# Mutating a minibinder against cytochrome c from Nitrosomonadales

Target sequence: MNLSRLAFATLFALSSTLAHAADPHAHHAPSTHLDKRVVLNLTPNERALLLEEMHLFLDGLQKMTGALAKQNMEATAQSARKLGLVMAHEVPPAMRAKLPMEFRQLGSSVHRDFDQIAMDAESLKDVSHTLSQISATLQKCASCHATFQAQKPILPLKR

Starting binder sequence: QFNISDDDIQTLIQQILSDVKLLQKIKKKNDDGDDDDDDDKKRMRRIALKMKKRIKSFKRRIFRI

The predicted pose of the binder on its target:
């Protein structure tokens, strides 16, 4: 039983050391991360516009990746073009004024990426190149969602 | 009535990103295209179908669509 006890003690000690140095308690990261996230102060109607845009992104990504799996580059381009700058111009000025500059810059970059994806899919017809572009754009999506949050408004649903 | 969690959205984005990276890997392994192209197409279509199911499930849970 020495090996079993030593293995247990070593694993627990190592886990305790990792927990002490790099576990969820490192810098009490949950508290620090909560302080870093930027809350978008949107009305219920403005939040609904973001939700609609998110719905359109998911539909476009589904159609685009489905077309890529069939190597249909024309359908890929058509799906990507719908997610380009044509989609971004619908944000009301009052809502845009509430959005931080970093949020707006990431959003514009994503829409430009989809326009570039559409052009390249149509002209180059290179599945690997298009997949690389989608991967890079999705990392921008992940970055935005890790930096900002659209909390429910303090006021409840209108009743 | 809509309950959108940033954690739920982030999880979906990471799942989609992982599936896209897998599609890239399948396409890159097709070095000179002399492998069974039908098998690669089947694998890619299976991944795309999985992505479709994830997105549909997410939309029903979050958007009630």
């Amino acid at each position: 039983m020495n090996l079993s006890r030593l293995a247990f003690a070593t694993l627990f000690a190592l886990s305790s050391t990792l927990a002490h140095a790099a576990d969820p308690h490192a810098h009490h990261a949950p508290s620090t991360h909560l302080d870093k996230r930027v809350v978008l102060n949107l009305t219920p109607n403005e939040r609904a516009l973001l939700l609609e845009e998110m719905h359109l992104f998911l539909d476009g990504l589904q159609k685009m990746t489905g077309a890529l799996a069939k190597q249909n580059m024309e359908a890929t381009a058509q799906s990507a073009r719908k997610l380009g700058l044509v989609m971004a111009h619908e944000v009301p000025p009052a809502m845009r004024a509430k959005l931080p500059m970093e949020f707006r810059q990431l959003g514009s970059s994503v829409h430009r990426d989809f326009d570039q994806i559409a052009m390249d899919a149509e002209s180059l017809k290179d599945v690997s190149h298009t997949l690389s572009q989608i991967s890079a754009t999705l990392q921008k999506c992940a970055s935005c969602h890790a930096t900002f949050q659209a909390q429910k408004p303090i006021l409840p649903l209108k009743r | 009535q809509f309950n959108i969690s940033d954690d739920d959205i982030q999880t979906l984005i990471q799942q989609i990103l992982s599936d896209v990276k897998l599609l890239q890997k399948i396409k890159k392994k097709n070095d000179d295209g002399d492998d069974d192209d039908d098998d690669d197409k089947k694998r890619m279509r299976r991944i795309a179908l999985k992505m479709k199911k994830r997105i549909k499930s997410f939309k029903r849970r979050i958007f009630r669509i």

All structures and binding effects described here came from computational prediction, not from laboratory measurement.

## Ile13Ser

Ile13, in the binder's first helix, rested against the target's Cys141, Ala142 and His145. According to the prediction, Ile13Ser made the binder far worse at holding the target. The mutant could not be placed with confidence, suggesting that a small, polar serine could not replace the hydrophobic bulk on this patch. The starting design remained the incumbent, the best design so far.

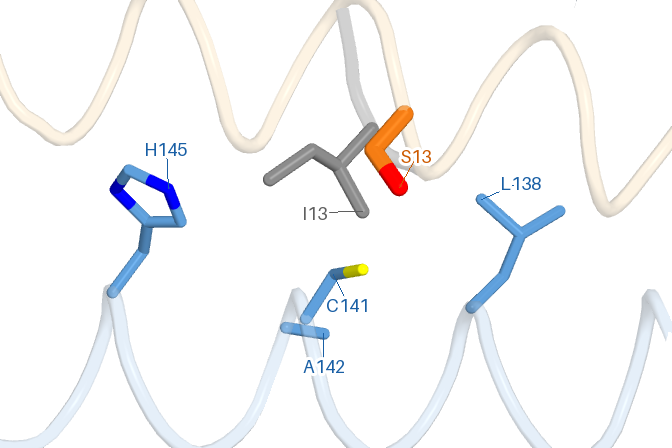
Ile13Ser laid onto the earlier pose by target Cys141, Ala142 and His145, with the old side chain gray, the new one orange and target residues blue. In every panel, a dashed line is a polar contact in that particular model; the discussion ignores those that don't recur across predictions.

## Lys27Gln

Lys27, farther along the first helix, touched target Val127. Relative to the incumbent, Lys27Gln improved predicted binding. Glutamine met Val127, Ser128 and Leu131, while binder Gln24 gained a hydrogen bond to target Ser135 and binder Asp7 a salt bridge to target Arg37. A shorter, uncharged side chain probably suited this largely nonpolar spot, even though binder Asp31 now lay near the like-charged target Asp126. This mutant became the incumbent.

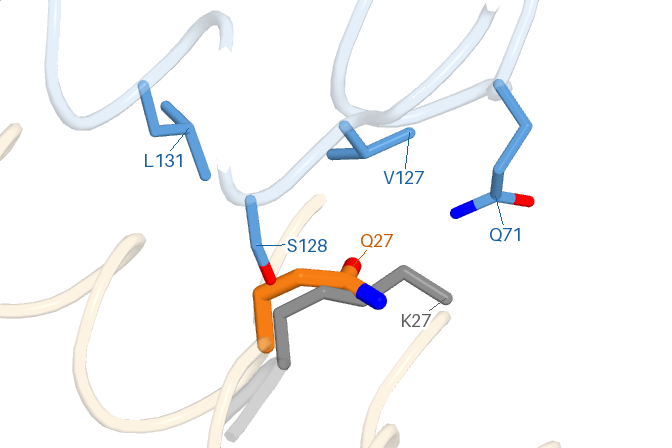
Lys27Gln with target Val127, Ser128 and Leu131.

## Asp7Asn/Ile55Val/Lys59Glu

Binder Asp7 paired with target Arg37. In the binder's second helix, Ile55 touched target Leu58 and Gln62, and Lys59 lay against target His55 while forming a salt bridge with target Asp59. In the model, these mutations seemed binding-neutral, so the incumbent stayed.

Asn7 hydrogen-bonded to Arg37, and Val55 kept isoleucine's partners. Glu59 hydrogen-bonded to His55 but faced the negative Asp59. The pose shifted and binder Lys56 took over the salt bridge, which may have offset the repulsion.

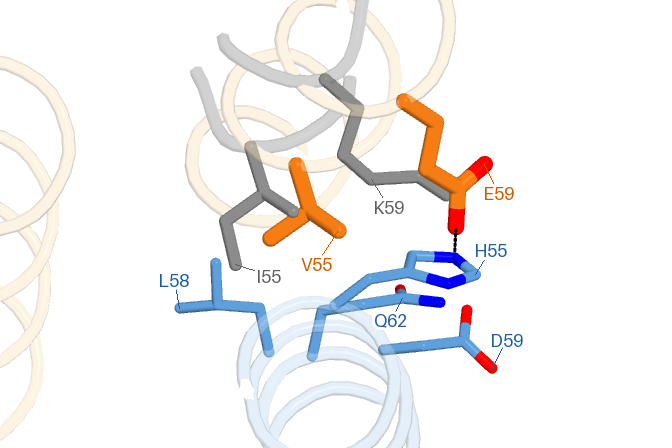
Lys59Glu and Ile55Val with target His55, Leu58, Asp59 and Gln62.

## Ile9Leu/Lys28Arg/Lys52Glu

In the first helix, Ile9 touched target His145 and Lys28 had no stable partner; in the second, Lys52 met target Gln62. The computed result was weaker binding, and the mutant was dropped. Leu9 added target Met54, Arg28 remained unengaged and Glu52 still met Gln62. These contacts did not explain the loss.

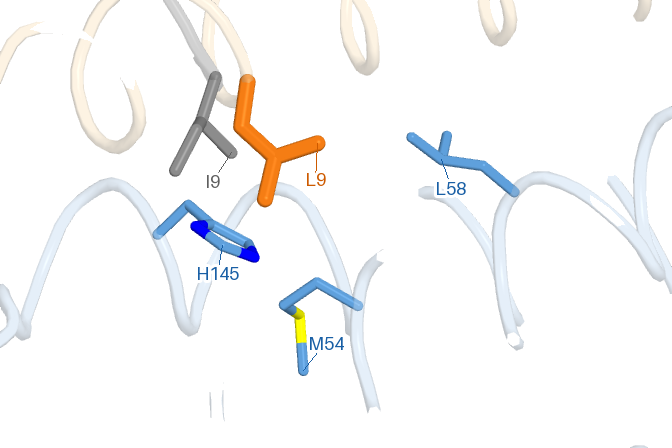
Ile9Leu with target Met54, Leu58 and His145.

## Asp8Glu/Leu17Gln/Lys52Tyr

Binder Asp8 made no lasting contact, Leu17 sat midway along the first helix against target Ser135, Leu138 and Gln139, and Lys52 touched target Gln62. The mutations yielded a binder predicted to grip far less firmly than the incumbent, which was kept.

Glu8 stayed free, Gln17 only grazed Ser135 and Gln139, and Tyr52 spread over target Gln62, Thr65 and Gly66. The pose moved, separating binder Leu12 from target Leu58. Losing the hydrophobic contact with Leu138 was a plausible cause, although the bulky tyrosine could also have contributed.

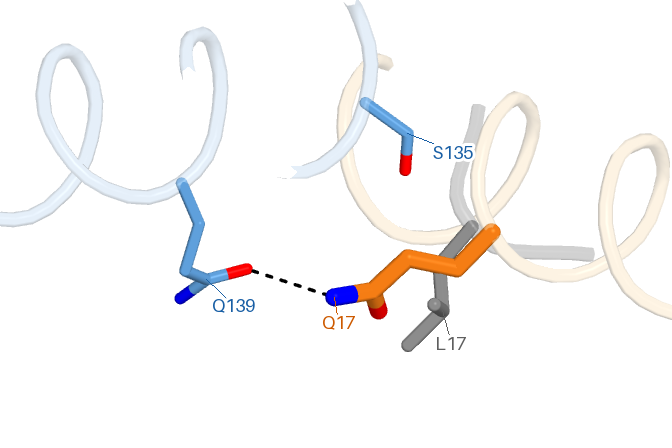
Leu17Gln by target Ser135 and Gln139, with the old binder laid onto the new pose.

## Ile9Ser

Binder Ile9 leaned on target His145. With Ile9Ser, binding was expected to stay level with the incumbent, which remained in place. Serine hardly reached the histidine, so this isoleucine apparently contributed little, unlike Ile13 one turn away.

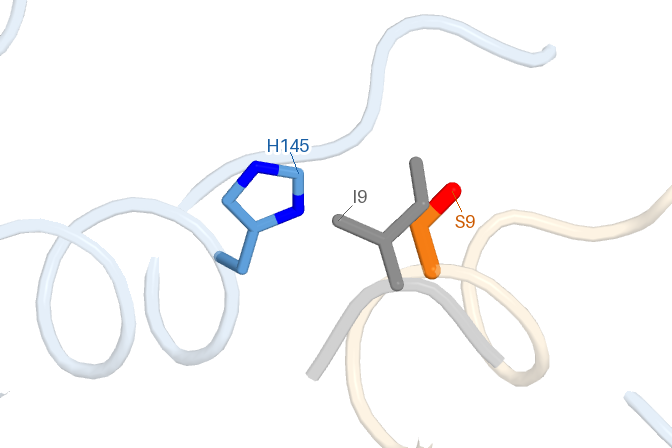
Ile9Ser with target His145.

## Leu17Tyr/Met44Trp/Arg45Trp

Binder Leu17 contacted target Ser135, Leu138 and Gln139. In the second helix, Met44 brushed target Ala69, Val127 and Leu131, and Arg45 touched Ala69. The prediction made this mutant worse at holding the target, and it was discarded.

Tyr17 kept leucine's partners and hydrogen-bonded to Gln139. Trp44 met target Leu68, Ala69 and Leu131, and Trp45 met Ala69 and Lys70. The added contacts did not account for the decline, though three large rings may have been hard to accommodate.

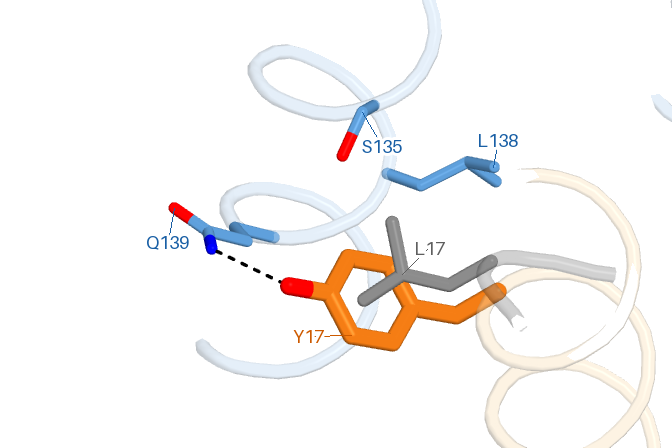
Leu17Tyr with target Ser135, Leu138 and Gln139.

## Met51Phe

Met51, in the binder's second helix, touched target Thr65. Met51Phe did essentially nothing to predicted binding and was not adopted. The ring reached target Leu61 and Gln62 as well as Thr65, so there seemed to be room for it, but wider contact alone brought no gain.

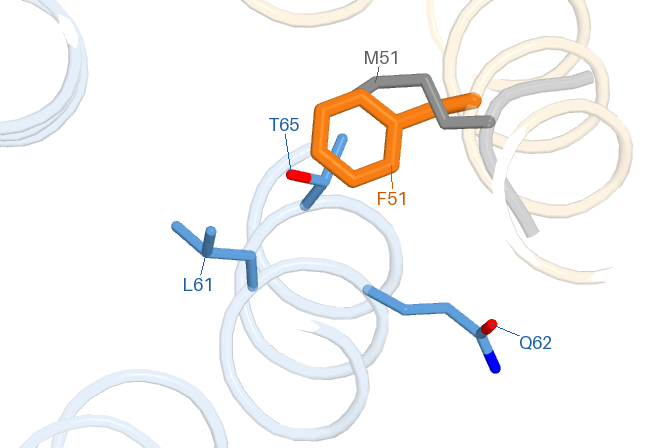
Met51Phe with target Leu61, Gln62 and Thr65.

## Ile4Trp/Ile9Phe/Met51Phe

Ile4, in the binder's N-terminal loop, had no consistent partner in the incumbent, while Ile9 touched target His145 and Met51 target Thr65. The combination seemed to help modelled binding and became the incumbent.

Trp4 lay against target Arg47, Leu51, Ala150 and Gln151, and Phe9 spanned target Leu51, Met54 and His145. Phe51 again met target Leu61, Gln62 and Thr65. Since Met51Phe alone had been neutral, the gain probably involved one or both N-terminal rings covering hydrophobic surface that the isoleucines had left open.

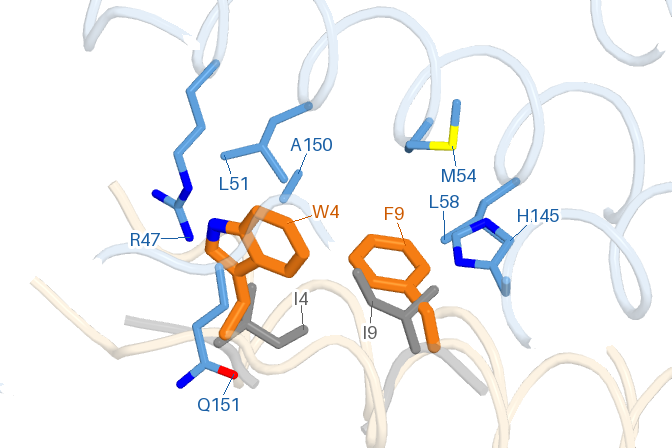
Ile4Trp and Ile9Phe with target Arg47, Leu51, Met54, His145, Ala150 and Gln151.

## Gln24Glu/Asn30Lys/Asp31Asn

Toward the end of the first helix, Gln24 touched target Leu131 and hydrogen-bonded to Ser135, Asn30 was unengaged, and Asp31 sat near target Asp126. Computed binding was unaltered, as was the incumbent. Glu24 met Leu131 and Ser132 without the hydrogen bond, Lys30 skimmed target Gln71, and Asn31 skimmed target Ser128. Either the lost bond and the relieved repulsion cancelled, or neither mattered much.

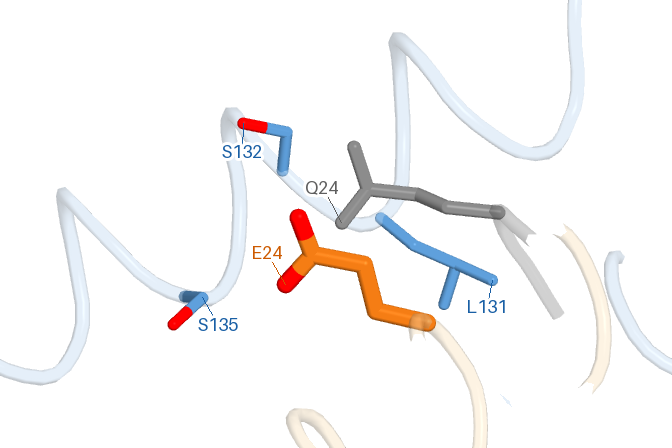
Gln24Glu with target Leu131, Ser132 and Ser135.

## Ile13Pro

Binder Ile13 still covered target Cys141, Ala142 and His145. Ile13Pro gave a binder predicted to grip far less firmly, and it was rejected. Proline touched the same residues, but binder Asp6 lost target Gln149 and Ala150, and Asp7 lost target Arg37. Proline is smaller than isoleucine and cannot donate a backbone hydrogen bond, so it likely both underfilled the site and disturbed the helix.

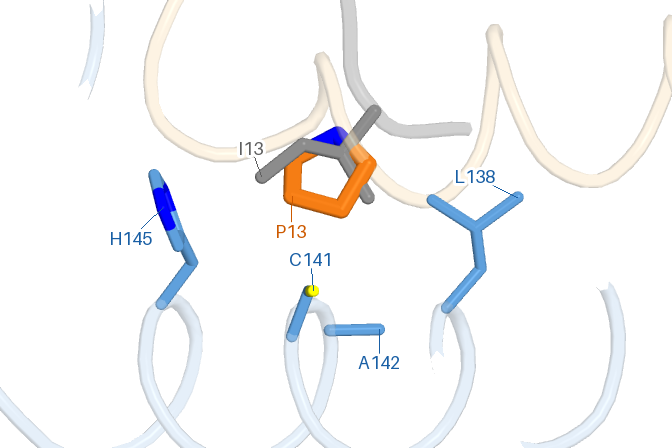
Ile13Pro with target Cys141, Ala142 and His145.

## Phe2Tyr

Phe2, in the binder's N-terminal loop, had no settled contact. With Phe2Tyr, binding was expected to hold level, and the incumbent stood. Tyrosine reached target Leu51, but a contact from a presumably flexible terminus seemed to add little.

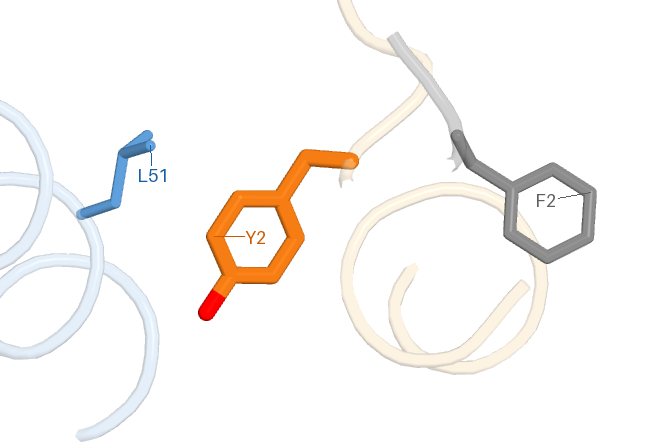
Phe2Tyr with target Leu51.

## Lys52Gln

Binder Lys52 lay against target Gln62. By prediction, Lys52Gln left the binder no better or worse at holding the target, so it was set aside. Gln52 hydrogen-bonded to the backbone of Gln62, and binder Lys59 also bonded to that residue. Meanwhile, binder Ala48 lost target Thr65 and Phe51 lost Gln62, perhaps making an even trade.

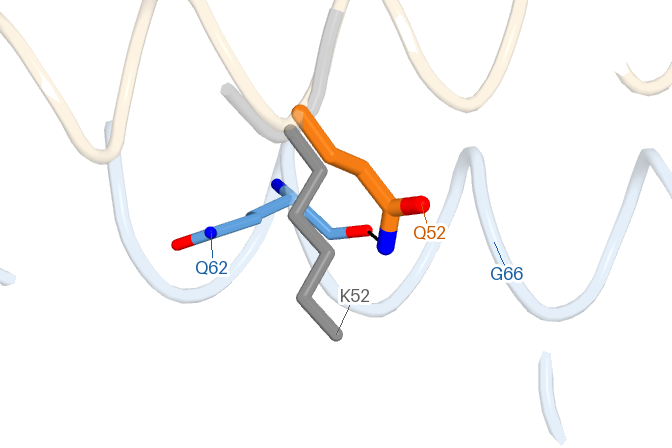
Lys52Gln with target Gln62 and Gly66.

## Leu17Arg/Asp31Val/Phe51Leu

Binder Leu17 touched target Ser135, Leu138 and Gln139, Asp31 neighboured target Asp126, and Phe51 covered target Leu61, Gln62 and Thr65. These mutations sharply reduced predicted binding relative to the incumbent, which was retained.

Arg17 kept only Gln139, Val31 found no partner, and the new leucine kept only Thr65. The binder shifted, and its Asp6 and Asp7 lost contacts. As with glutamine, a polar residue at position 17 had abandoned Leu138, making it the likeliest cause, though not an isolated one.

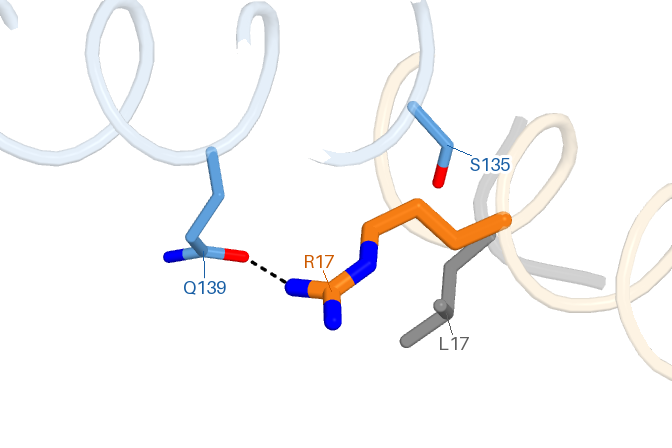
Leu17Arg by target Ser135 and Gln139, with the old binder laid onto the new pose.

## Ser5Asp/Leu17Val/Phe63Ile

Binder Ser5, in the N-terminal loop, grazed target Gln151, and Leu17 met target Ser135, Leu138 and Gln139. Phe63, late in the second helix, touched target Leu51 and His55. The mutant seemed binding-neutral in the model and was not kept.

Asp5 still grazed Gln151, Ile63 only brushed His55, and binder Trp4 gained target Leu50 and Met54. Val17 held Leu138 alone, suggesting that a compact hydrophobic contact there mattered more than reaching the polar neighbours.

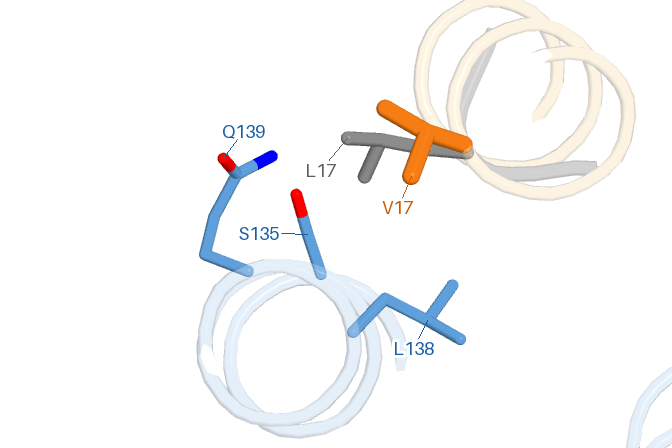
Leu17Val with target Ser135, Leu138 and Gln139.

## Lys21Ile/Ala48Phe/Ile55His

Lys21, in the first helix, lightly touched target Ser135 and Gln139. In the second, Ala48 met target Thr65, and Ile55 met target Leu58 and Gln62. Computed binding was much weaker, so the incumbent stayed.

Ile21 skimmed Ser135, and Phe48 reached Thr65 and Ala69. The new histidine kept isoleucine's partners and hydrogen-bonded to target Asp59 and the Leu58 backbone. Burying a polar ring beside leucine, or crowding at position 48, may have outweighed those bonds.

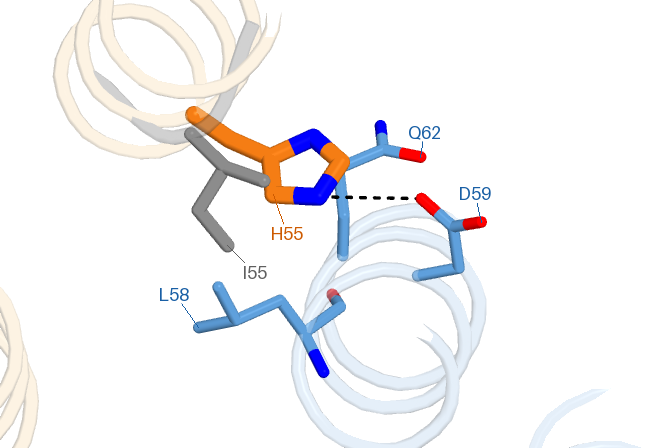
Ile55His with target Leu58, Asp59 and Gln62.

## Asp40Ala/Met44Phe/Lys52Gln

Along the binder's second helix, Asp40 had no regular partner, Met44 brushed target Ala69, Val127 and Leu131, and Lys52 touched target Gln62. The mutations yielded a binder predicted to grip more firmly, and it became the incumbent.

Phe44 settled against target Leu68, Ala69, Val127 and Leu131, Gln52 again bonded to the Gln62 backbone, and binder Ile55 gained target Leu61. Lys52Gln alone had been neutral, so phenylalanine filling this hydrophobic patch was a likely contributor. Ala40 made no contact, but it could have helped by stabilizing the helix.

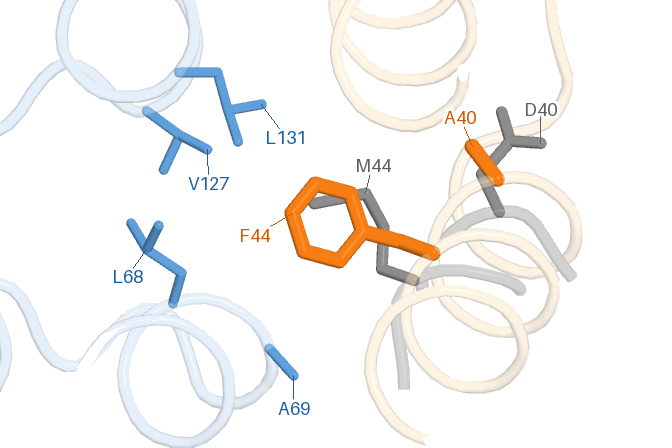
Met44Phe and Asp40Ala, with target Leu68, Ala69, Val127 and Leu131.

## Phe2Tyr/Gln24Glu/Ile62Val

Binder Phe2 now touched target Arg47, Gln24 engaged target Leu131 and Ser135, and Ile62, in the second helix, was free. Binding was expected to stay level, and the incumbent remained. Tyr2 moved to target Leu51, which Val62 also grazed, while Glu24 exchanged the Ser135 bond for contact with Ser132. These positions appeared tolerant of conservative changes.

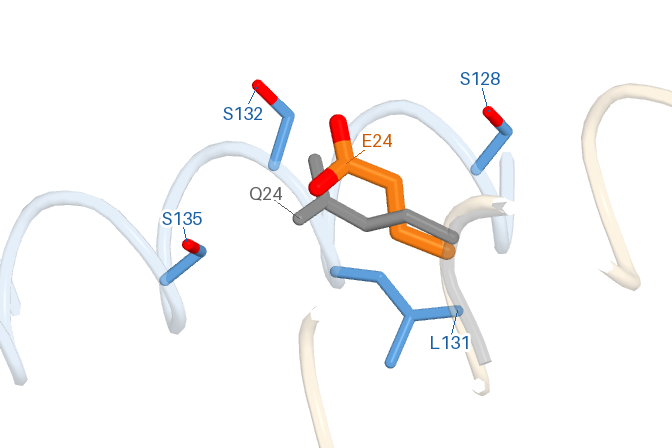
Gln24Glu with target Ser128, Leu131, Ser132 and Ser135.

## Gln24Glu/Lys41Gln/Ile65Thr

Binder Gln24 touched target Leu131 and bonded to Ser135, Lys41 in the second helix skimmed target Gln71, and the C-terminal Ile65 was unengaged. According to the prediction, the mutant held the target no better or worse, and it was not adopted. Glu24 again met Leu131 and Ser132, Gln41 skimmed Gln71, and the new threonine brushed target His55. The repeated tolerance of glutamate suggested that the Ser135 bond was dispensable.

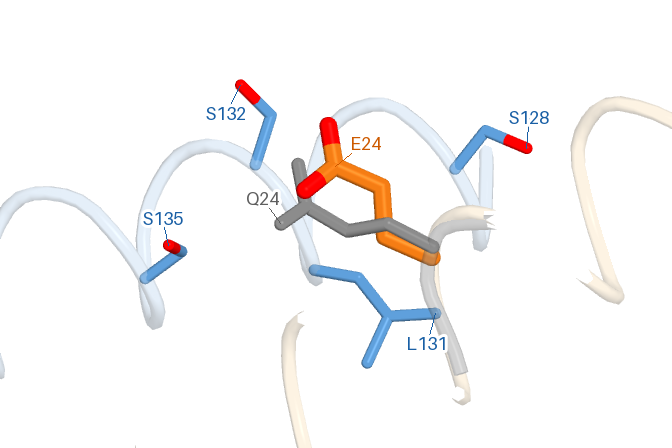
Gln24Glu beside target Ser128, Leu131, Ser132 and Ser135.

## What the predictions favored

The best design carried Lys27Gln, Ile4Trp/Ile9Phe/Met51Phe and Asp40Ala/Met44Phe/Lys52Gln. It was predicted to bind far better than the start, with a confidently modelled interface.

Final binder sequence: QFNWSDDDFQTLIQQILSDVKLLQKIQKKNDDGDDDDDDAKKRFRRIALKFQKRIKSFKRRIFRI

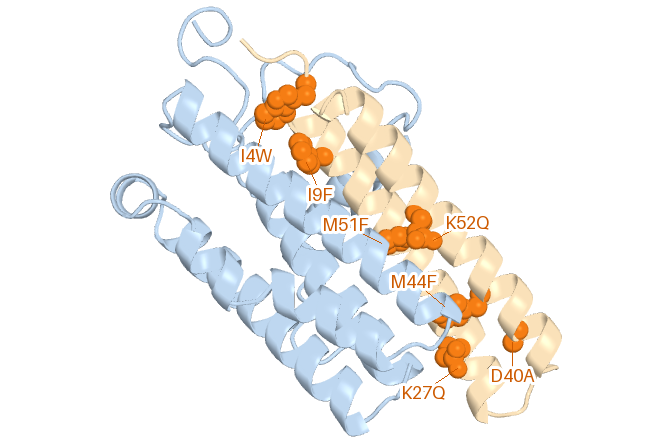
The final complex, with the target pale blue, the binder pale orange and side chains that differ from the start as orange spheres.

The predictions favored a hydrophobic core of compact aliphatic side chains: binder Ile13 on target Cys141, Ala142 and His145, leucine or valine at binder position 17 on target Leu138, and isoleucine or valine at binder position 55 on target Leu58. Binder Leu12, Ile16, Val20, Leu23 and Phe58 also lined the interface but were never mutated.

At the ends of this core, the predictions favored aromatic rings, though only as parts of combinations: binder Trp4 and Phe9 around target Leu51, and binder Phe44 among target Leu68, Ala69, Val127 and Leu131. Glutamine at binder position 27, beside target Val127, was the only mutation predicted to help on its own. Polar contacts from binder positions 7, 24 and 59 appeared replaceable.

The clearest changes to avoid were serine and proline at binder position 13. Glutamine, arginine or tyrosine at position 17 and histidine at position 55 also warranted caution, since each appeared only in combinations predicted to bind more weakly, even when they added hydrogen bonds.